# Fitting a nanobody to a DUF3572 protein

The surface this nanobody covers is mostly helical, mixing hydrophobic side chains with charged ones beside a short loop. It belongs to the target, a DUF3572 domain-containing protein from Rhodospirillales.

Target sequence: MHDTMLSPASAEVTALRALAWLVTDQDRAMRFLALTGCDSQTLRQRAGEAEVLGAVLDFLLDDESALLAFADEVDLPAQSVALARHALPGALRR

Starting nanobody (VHH): QVQLVESGGGLVQPGRSLRLSCAASGYISSFDVMAWYRQAPGKQRELVASILGDFIAVYADSVKGRFTISRDNGKNTVYLQMNSLKPEDTAVYYCNVVGKDYWGQGTQVTVSS

Structure prediction before any mutation:
């Protein structure tokens, strides 16, 4: 594979799929909110912003077992999550 | 098995608006990401807008501020409100569930003087 770049639009969709995956399991959702300091109202109001979408991907990239579970569920290489993160602006912590 | 039917396209002058609809026959989870794509002749299909649930939307830079995606989960329907249309928006518009292969025939949007 010589070209593994994602477009910004595809990266945002990957982040939306990750968010969908997170919210279908209450334990994952609560852990994400606790670690990022977001409440559900903030997430509802700002989830379409690149900074919030980046935080969703950072949560997965910082938790290898969650990353692998997500990648398996959506049938994407786990590397795609890192590539999507790099295509989004403004990493909040990393 | 899900079928998606796009409608609402047409011929309009630059600066005008259209509202596209996408009706689904079959079950689509509110946690599935729905999206609008477009394809102009000789170009690859590109993502225009996507929505999770009825409130989390993201947009391609080229349409940001002009297009709005919305979703009625009770009616299994997704909409694309297209304002301030430009000739560059001319394409066949398709909806789909991200990661699925439920492509319909699309709806033609033509923006021309």
């Amino acid at each position: 594979m010589h070209d593994t770049m994602l477009s910004p639009a595809s990266a945002e969709v990957t982040a939306l799929r990750a968010l969908a995956w997170l919210v279908t399991d209450q334990d994952r959702a609560m852990r994400f909110l606790a670690l990022t300091g977001c409440d559900s109202q903030t997430l509802r109001q700002r989830a379409g912003e690149a900074e919030v979408l980046g935080a969703v991907l950072d949560f997965l990239l910082d938790d290898e077992s969650a990353l692998l579970a997500f990648a398996d569920e959506v049938d994407l290489p786990a590397q795609s999550v890192a590539l999507a993160r790099h295509a989004l602006p403004g990493a909040l912590r990393r | 098995q899900v079928q998606l039917v796009e409608s609402g396209g047409g011929l309009v002058q630059p600066g005008r608006s259209l509202r596209l609809s996408c009706a689904a026959s079959g079950y689509i989870s509110s946690f599935d990401v729905m999206a609008w794509y477009r394809q102009a002749p000789g170009k690859q299909r590109e993502l225009v807008a996507s929505i999770l649930g009825d409130f989390i939307a993201v947009y391609a830079d080229s349409v940001k501020g002009r297009f709005t995606i919305s979703r009625d989960n009770g009616k299994n329907t997704v909409y694309l409100q297209m304002n301030s249309l430009k000739p560059e928006d001319t394409a066949v518009y398709y909806c789909n569930v991200v990661g699925k292969d439920y492509w319909g025939q699309g709806t033609q949007v033509t923006v021309s003087s």

All structures and binding outcomes here come from computation, and none has been measured. Numbering is sequential along each chain, with no antibody scheme. Target residues are labelled as such, and all others belong to the binder, whose binding loops are CDR1, CDR2 and CDR3. Each candidate is made from the running best, initially the starting nanobody, and compared with it.

## The binding loops along the target helix

Candidate 1 carries D54E in CDR2, where D54 makes no lasting contact with the target. Is binding increased, decreased or unchanged?

Prediction: Increased, and D54E enters the running best. E54 has no lasting contact either. Glutamate carries the same charge on a longer side chain, but the contacts do not explain the gain.

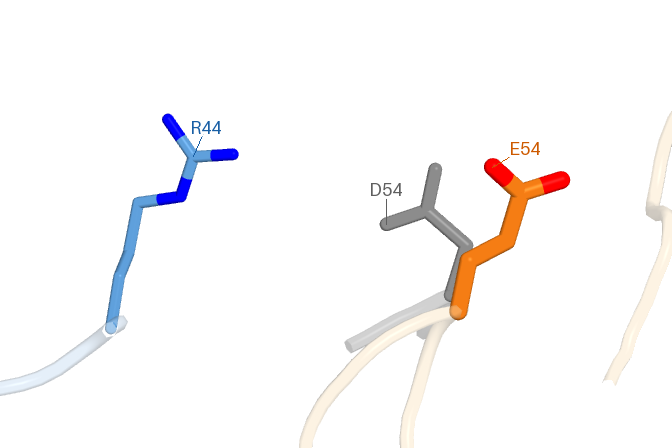
D54E near target R44, with the old side chain in gray, the new one in orange and the target in blue. Each close-up shows one of several predicted models, with close polar atoms joined by dashes; some don't hold up in repeat predictions, and the text doesn't count them.

Candidate 2 carries V98L in CDR3, where V98 rests against target V13 and R17. Is this variant a poorer binder than the running best?

Prediction: Yes, a far poorer binder, so V98 stays. The variant cannot be placed reliably on the target. Leucine reaches farther than valine, and there may be no room for it in this arrangement.

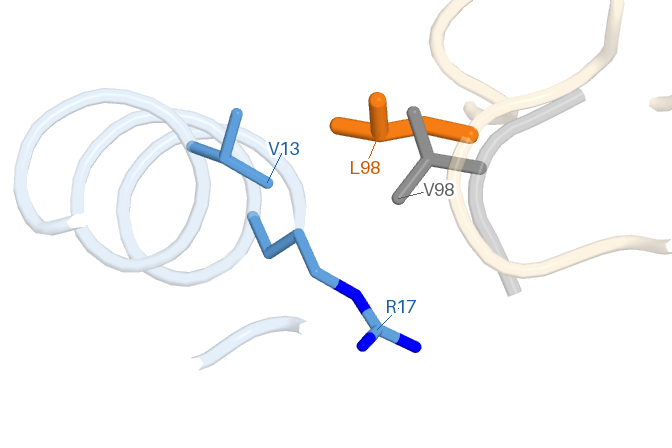
V98L with target V13 and R17.

Candidate 3 carries L52Y, replacing a CDR2 leucine that lies against target L19 and A20. Does it bind more tightly than the running best?

Prediction: No, far less tightly, and L52 is kept. No dependable binding pose emerges. A rigid aromatic ring tipped with a hydroxyl probably fits badly on this small hydrophobic patch.

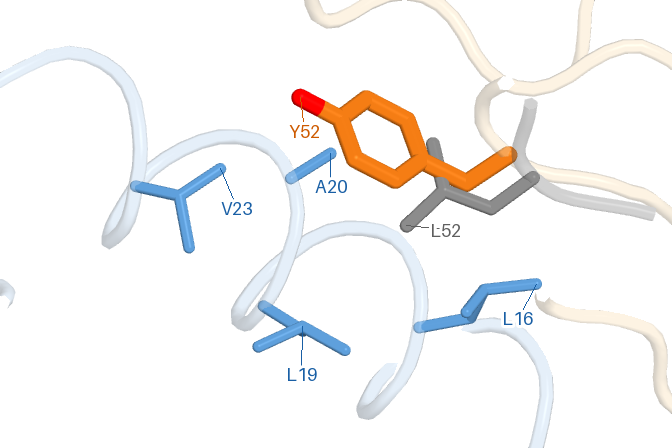
L52Y with target L16, L19, A20 and V23.

Candidate 4 combines L52I and I56L in CDR2. L52 touches target L19 and A20, while I56 touches target L16 and A47. Should you expect the pair to boost binding?

Prediction: No, expect a steep decline, and neither mutation is kept. The binder's position becomes uncertain. Leucine and isoleucine are isomers, so the branch point may matter here, though the loss cannot be assigned to either mutation alone.

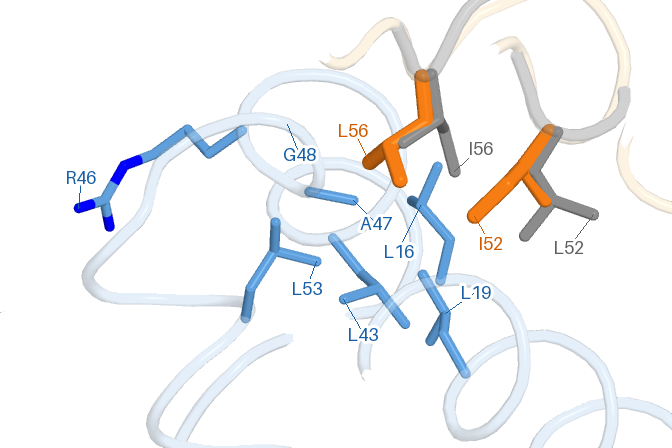
L52I and I56L laid onto the earlier pose, with target residues including L16, L19, L43 and A47.

Candidate 5 carries V33I in CDR1, where V33 sits against target L16 and R17. Does binding rise, fall or stay the same?

Prediction: It falls, and V33 remains. I33 meets the same target residues, so the contacts offer no clear cause. The added carbon may crowd a space that valine already fills.

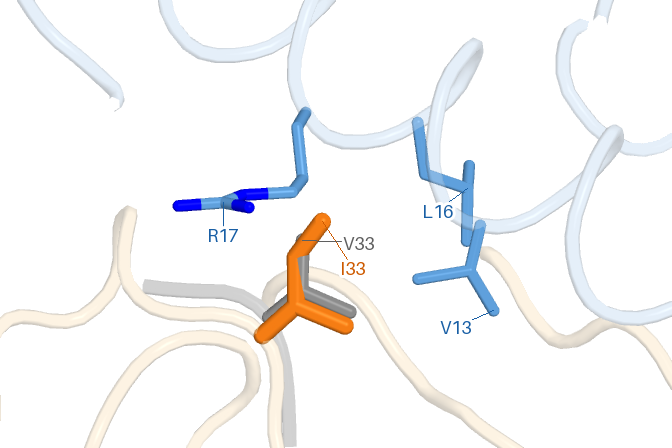
V33I with target V13, L16 and R17.

Candidate 6 pairs V98L with G99H in CDR3. V98 contacts target V13 and R17, and G99 only grazes that arginine. Is the double variant a poorer binder than the running best?

Prediction: Yes, much poorer, and both mutations are dropped. The model finds no convincing complex. V98L alone already gives a large loss, so histidine offers no rescue, and its own effect is unknown.

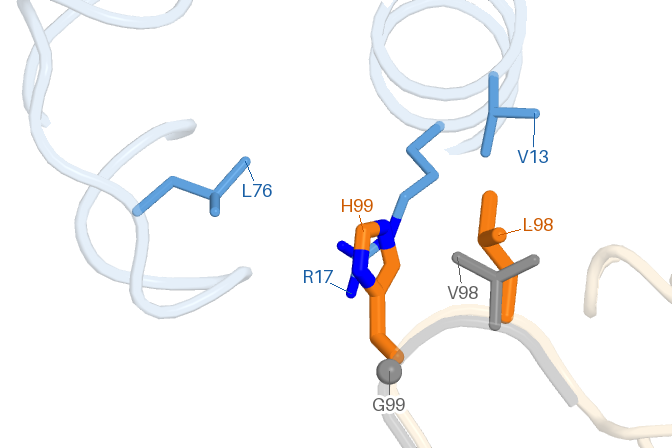
V98L and G99H laid onto the earlier pose, with target V13, R17 and L76.

Candidate 7 carries V98W, putting tryptophan where valine meets target V13 and R17. Does it hold the target more tightly than the running best does?

Prediction: No, far less tightly, so V98 stays. The pose is too uncertain to show new contacts. Together with the leucine result, this suggests that position 98 has little spare room as the binder currently sits.

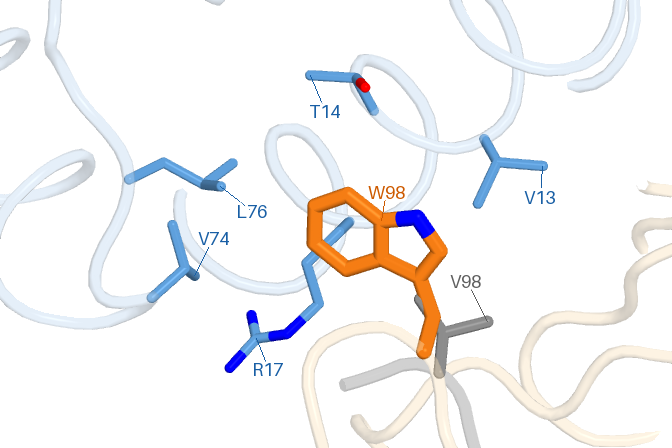
V98W with target V13, T14, R17, V74 and L76.

## CDR1 and CDR2 around target A20 and T24

Candidate 8 combines F31I in CDR1 with G53P in CDR2. F31 leans on target V23 and T24, while G53 has no stable partner. Should you expect a boost?

Prediction: Yes, a boost is likely, and both mutations join the running best. The binder shifts, with I31 against target W21, T24 and E73, and P53 against target A20 and T24. E54 gains a backbone hydrogen bond to target R44, I56 reaches target V23, and V58 reaches target A47. Meanwhile V33 leaves target L16 and R17, and framework residue L47 leaves target A9.

Proline may stiffen the loop while adding a nonpolar surface, and isoleucine may suit the new pose better than a flat ring. Because they arrive together, neither can take sole credit.

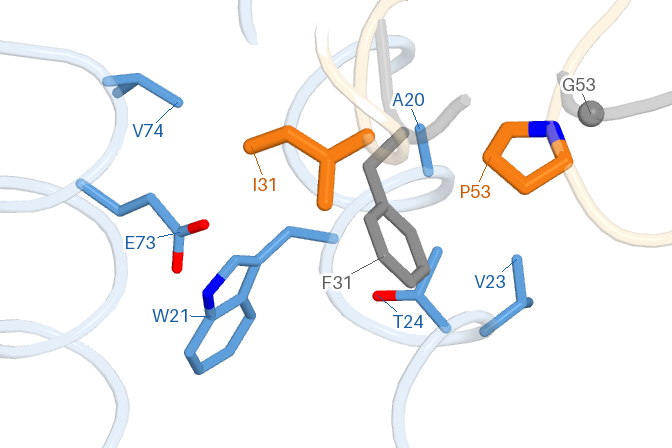
F31I and G53P, with the old binder laid onto the new pose beside target A20, W21, V23, T24, E73 and V74.

Candidate 9 carries L52V, shortening the side chain that covers target L19 and A20. Is binding increased, decreased or unchanged?

Prediction: Decreased, so L52 stays. V52 keeps both partners, but I56 trades target V23 for target R44. With tyrosine and valine both disfavored, this patch seems to prefer leucine's particular length and shape.

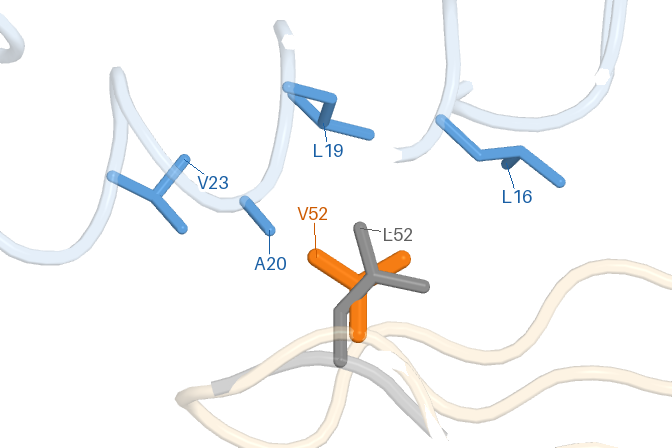
L52V with target L16, L19, A20 and V23.

Candidate 10 carries P53E, replacing the proline that rests on target A20 and T24. Is it a poorer binder than the running best?

Prediction: Yes, a poorer binder, and P53 is retained. E53 finds no consistent partner, and the pose moves. V33 and L47 recover their earlier contacts, I31 loses target W21 and E73, and E54 loses its hydrogen bond to target R44. This partial reversal suggests that proline helps hold the newer pose.

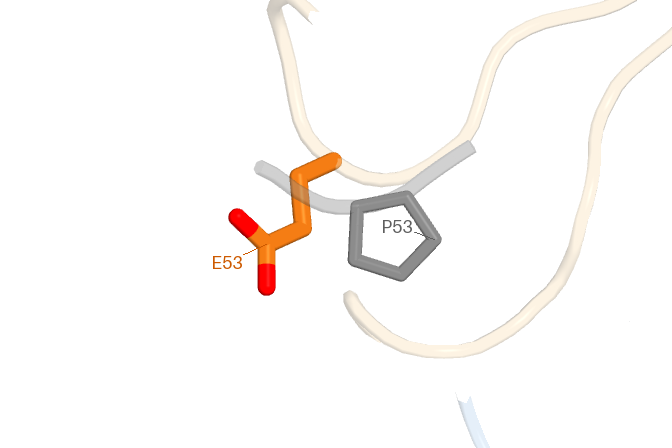
P53E, with the old binder laid onto the new pose and no target residue near enough to draw.

## CDR2 beside target R44, A47 and G48

Candidate 11 carries F55D, at a position where phenylalanine only brushes target R44. Does it bind more tightly than the running best?

Prediction: Yes, more tightly, and F55D is carried forward. D55 also just brushes target R44, while I56 now settles against that arginine. A negative charge may suit this positive neighborhood better than a little-used hydrophobic ring, although no salt bridge from D55 appears.

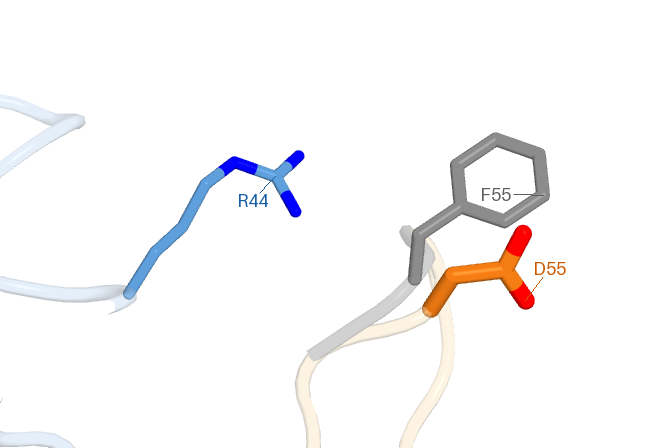
F55D with target R44.

Candidate 12 carries V58L, where V58 nestles against target loop residues A47 and G48. Should you expect this mutation to boost binding?

Prediction: No, expect a large decline, and V58 stays. L58 touches the same residues, so the contacts leave the loss unexplained. Alanine and glycine allow a close approach to the target backbone, where a longer side chain might be awkward.

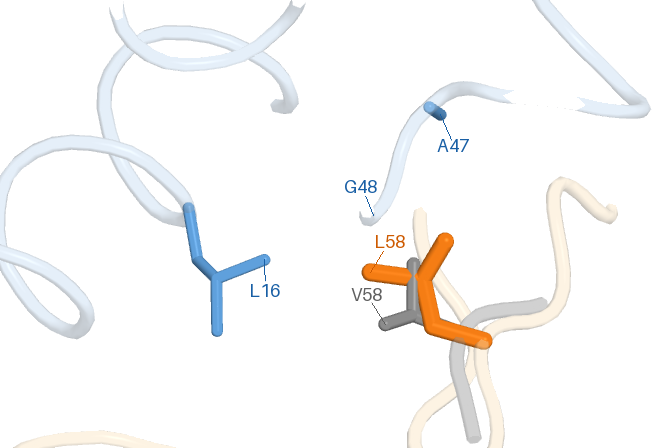
V58L with target L16, A47 and G48.

## CDR1 beside target W21

Candidate 13 carries I31G, removing the side chain that meets target W21, T24 and E73. Does binding go up, go down or hold steady?

Prediction: It goes down, and I31 is kept. G31 only skims target A20 and T24, though P53 gains contact with target V23. That addition probably cannot replace the surface that isoleucine buries.

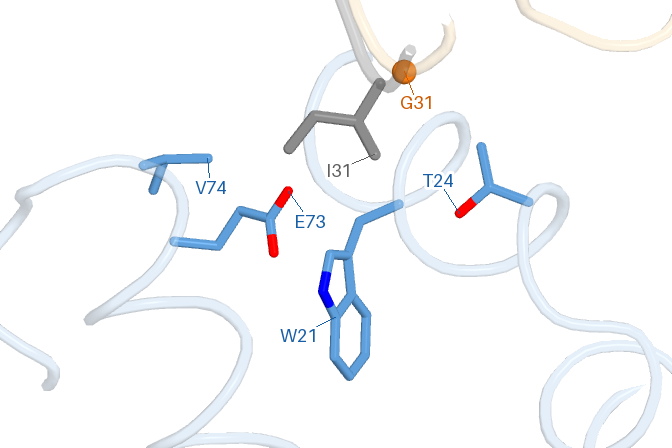
I31G with target W21, T24, E73 and V74.

Candidate 14 carries I31N, placing a polar amide where isoleucine contacts target W21, T24 and E73. Is this a poorer binder than the running best?

Prediction: Yes, a poorer one, so I31 remains. N31 forms hydrogen bonds to target T24 and E73 and still lies against the threonine, but loses target W21. Such bonds compete with bonds to water, so they may be worth less than the nonpolar contact that both asparagine and glycine give up.

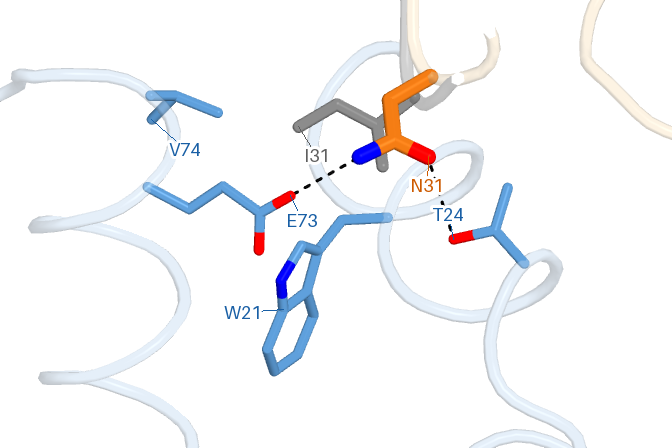
I31N with target W21, T24, E73 and V74.

## CDR2 and CDR3 across the target's loop and helices

Candidate 15 carries V58S, exchanging the valine on target A47 and G48 for a small polar residue. Does it bind more tightly than the running best?

Prediction: No, less tightly, and V58 is retained. S58 keeps only a faint contact with target G48. Serine seems to fill too little space and leucine too much, which points to a compact hydrophobic side chain.

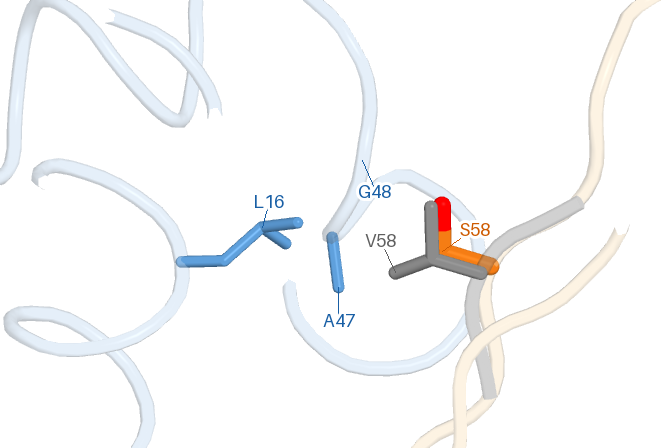
V58S with target L16, A47 and G48.

Candidate 16 carries V98L in CDR3. In the running best, V98 rests against target V13. Should you expect the mutation to boost binding?

Prediction: Yes, a boost is likely, and V98L joins the running best. L98 spans target V13, L16 and R17. The same mutation gives a large predicted loss in candidate 2, but the binder has since acquired F31I, G53P and F55D and changed its pose. That movement plausibly opens a gap that leucine can fill.

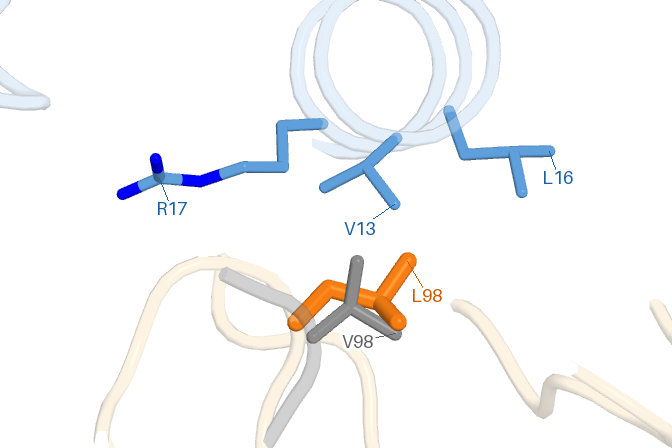
V98L with target V13, L16 and R17.

Candidate 17 carries I56Q in CDR2, where I56 lies against target V23 and R44. Is binding increased, decreased or unchanged?

Prediction: Decreased, so I56 stays. Q56 forms hydrogen bonds to the backbone of target L43 and R44 and still leans on the arginine, but loses target V23. As at position 31, new polar bonds apparently fail to repay a lost hydrophobic contact.

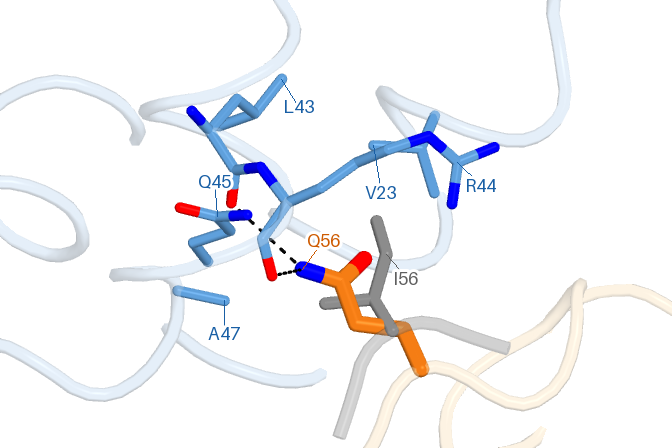
I56Q with target V23, L43, R44, Q45 and A47.

## The whole interface

The overall best is candidate 16, which carries F31I, G53P, D54E, F55D and V98L. It is predicted to bind far better than the starting nanobody, and its interface is modelled with confidence.

Final sequence: QVQLVESGGGLVQPGRSLRLSCAASGYISSIDVMAWYRQAPGKQRELVASILPEDIAVYADSVKGRFTISRDNGKNTVYLQMNSLKPEDTAVYYCNVLGKDYWGQGTQVTVSS

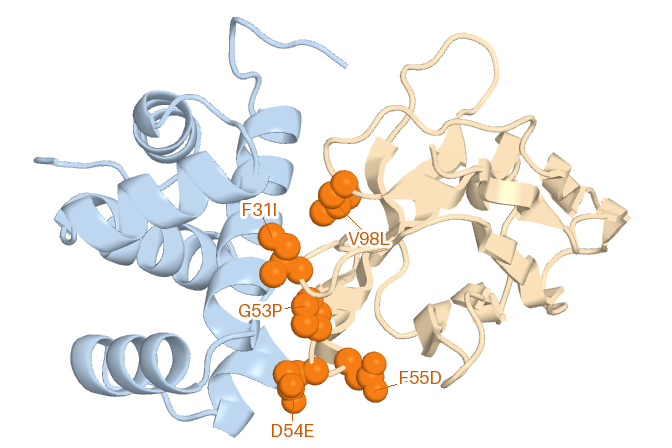
The final complex, with the target in pale blue, the binder in pale orange and side chains that differ from the start as orange spheres.

What does this target want from a binder? The predictions favor closely fitted aliphatic side chains along its helix: I31 at target W21 and T24, L52 at target L19 and A20, and P53 at target A20 and T24, where the ring probably also steadies the pose. L98 extends this cover to target V13, L16 and R17, but is favored only in the later, shifted design. I56 bridges target V23 and R44, and the compact V58 fits against target L16, A47 and G48.

Near target R44, the predictions favor acidic residues at positions 54 and 55. In the final model, E54 makes a salt bridge with that arginine as well as the backbone hydrogen bond. K100 lies close to the like-charged target R17, a possible repulsion that no candidate tests.

The predictions disfavor tyrosine or valine at 52, glutamate at 53, leucine or serine at 58, and glycine at 31, along with larger side chains at 33 and 98 in the earlier pose. They also weigh against trading the hydrophobic contacts at 31 and 56 for polar amides, even when those amides find hydrogen-bond partners.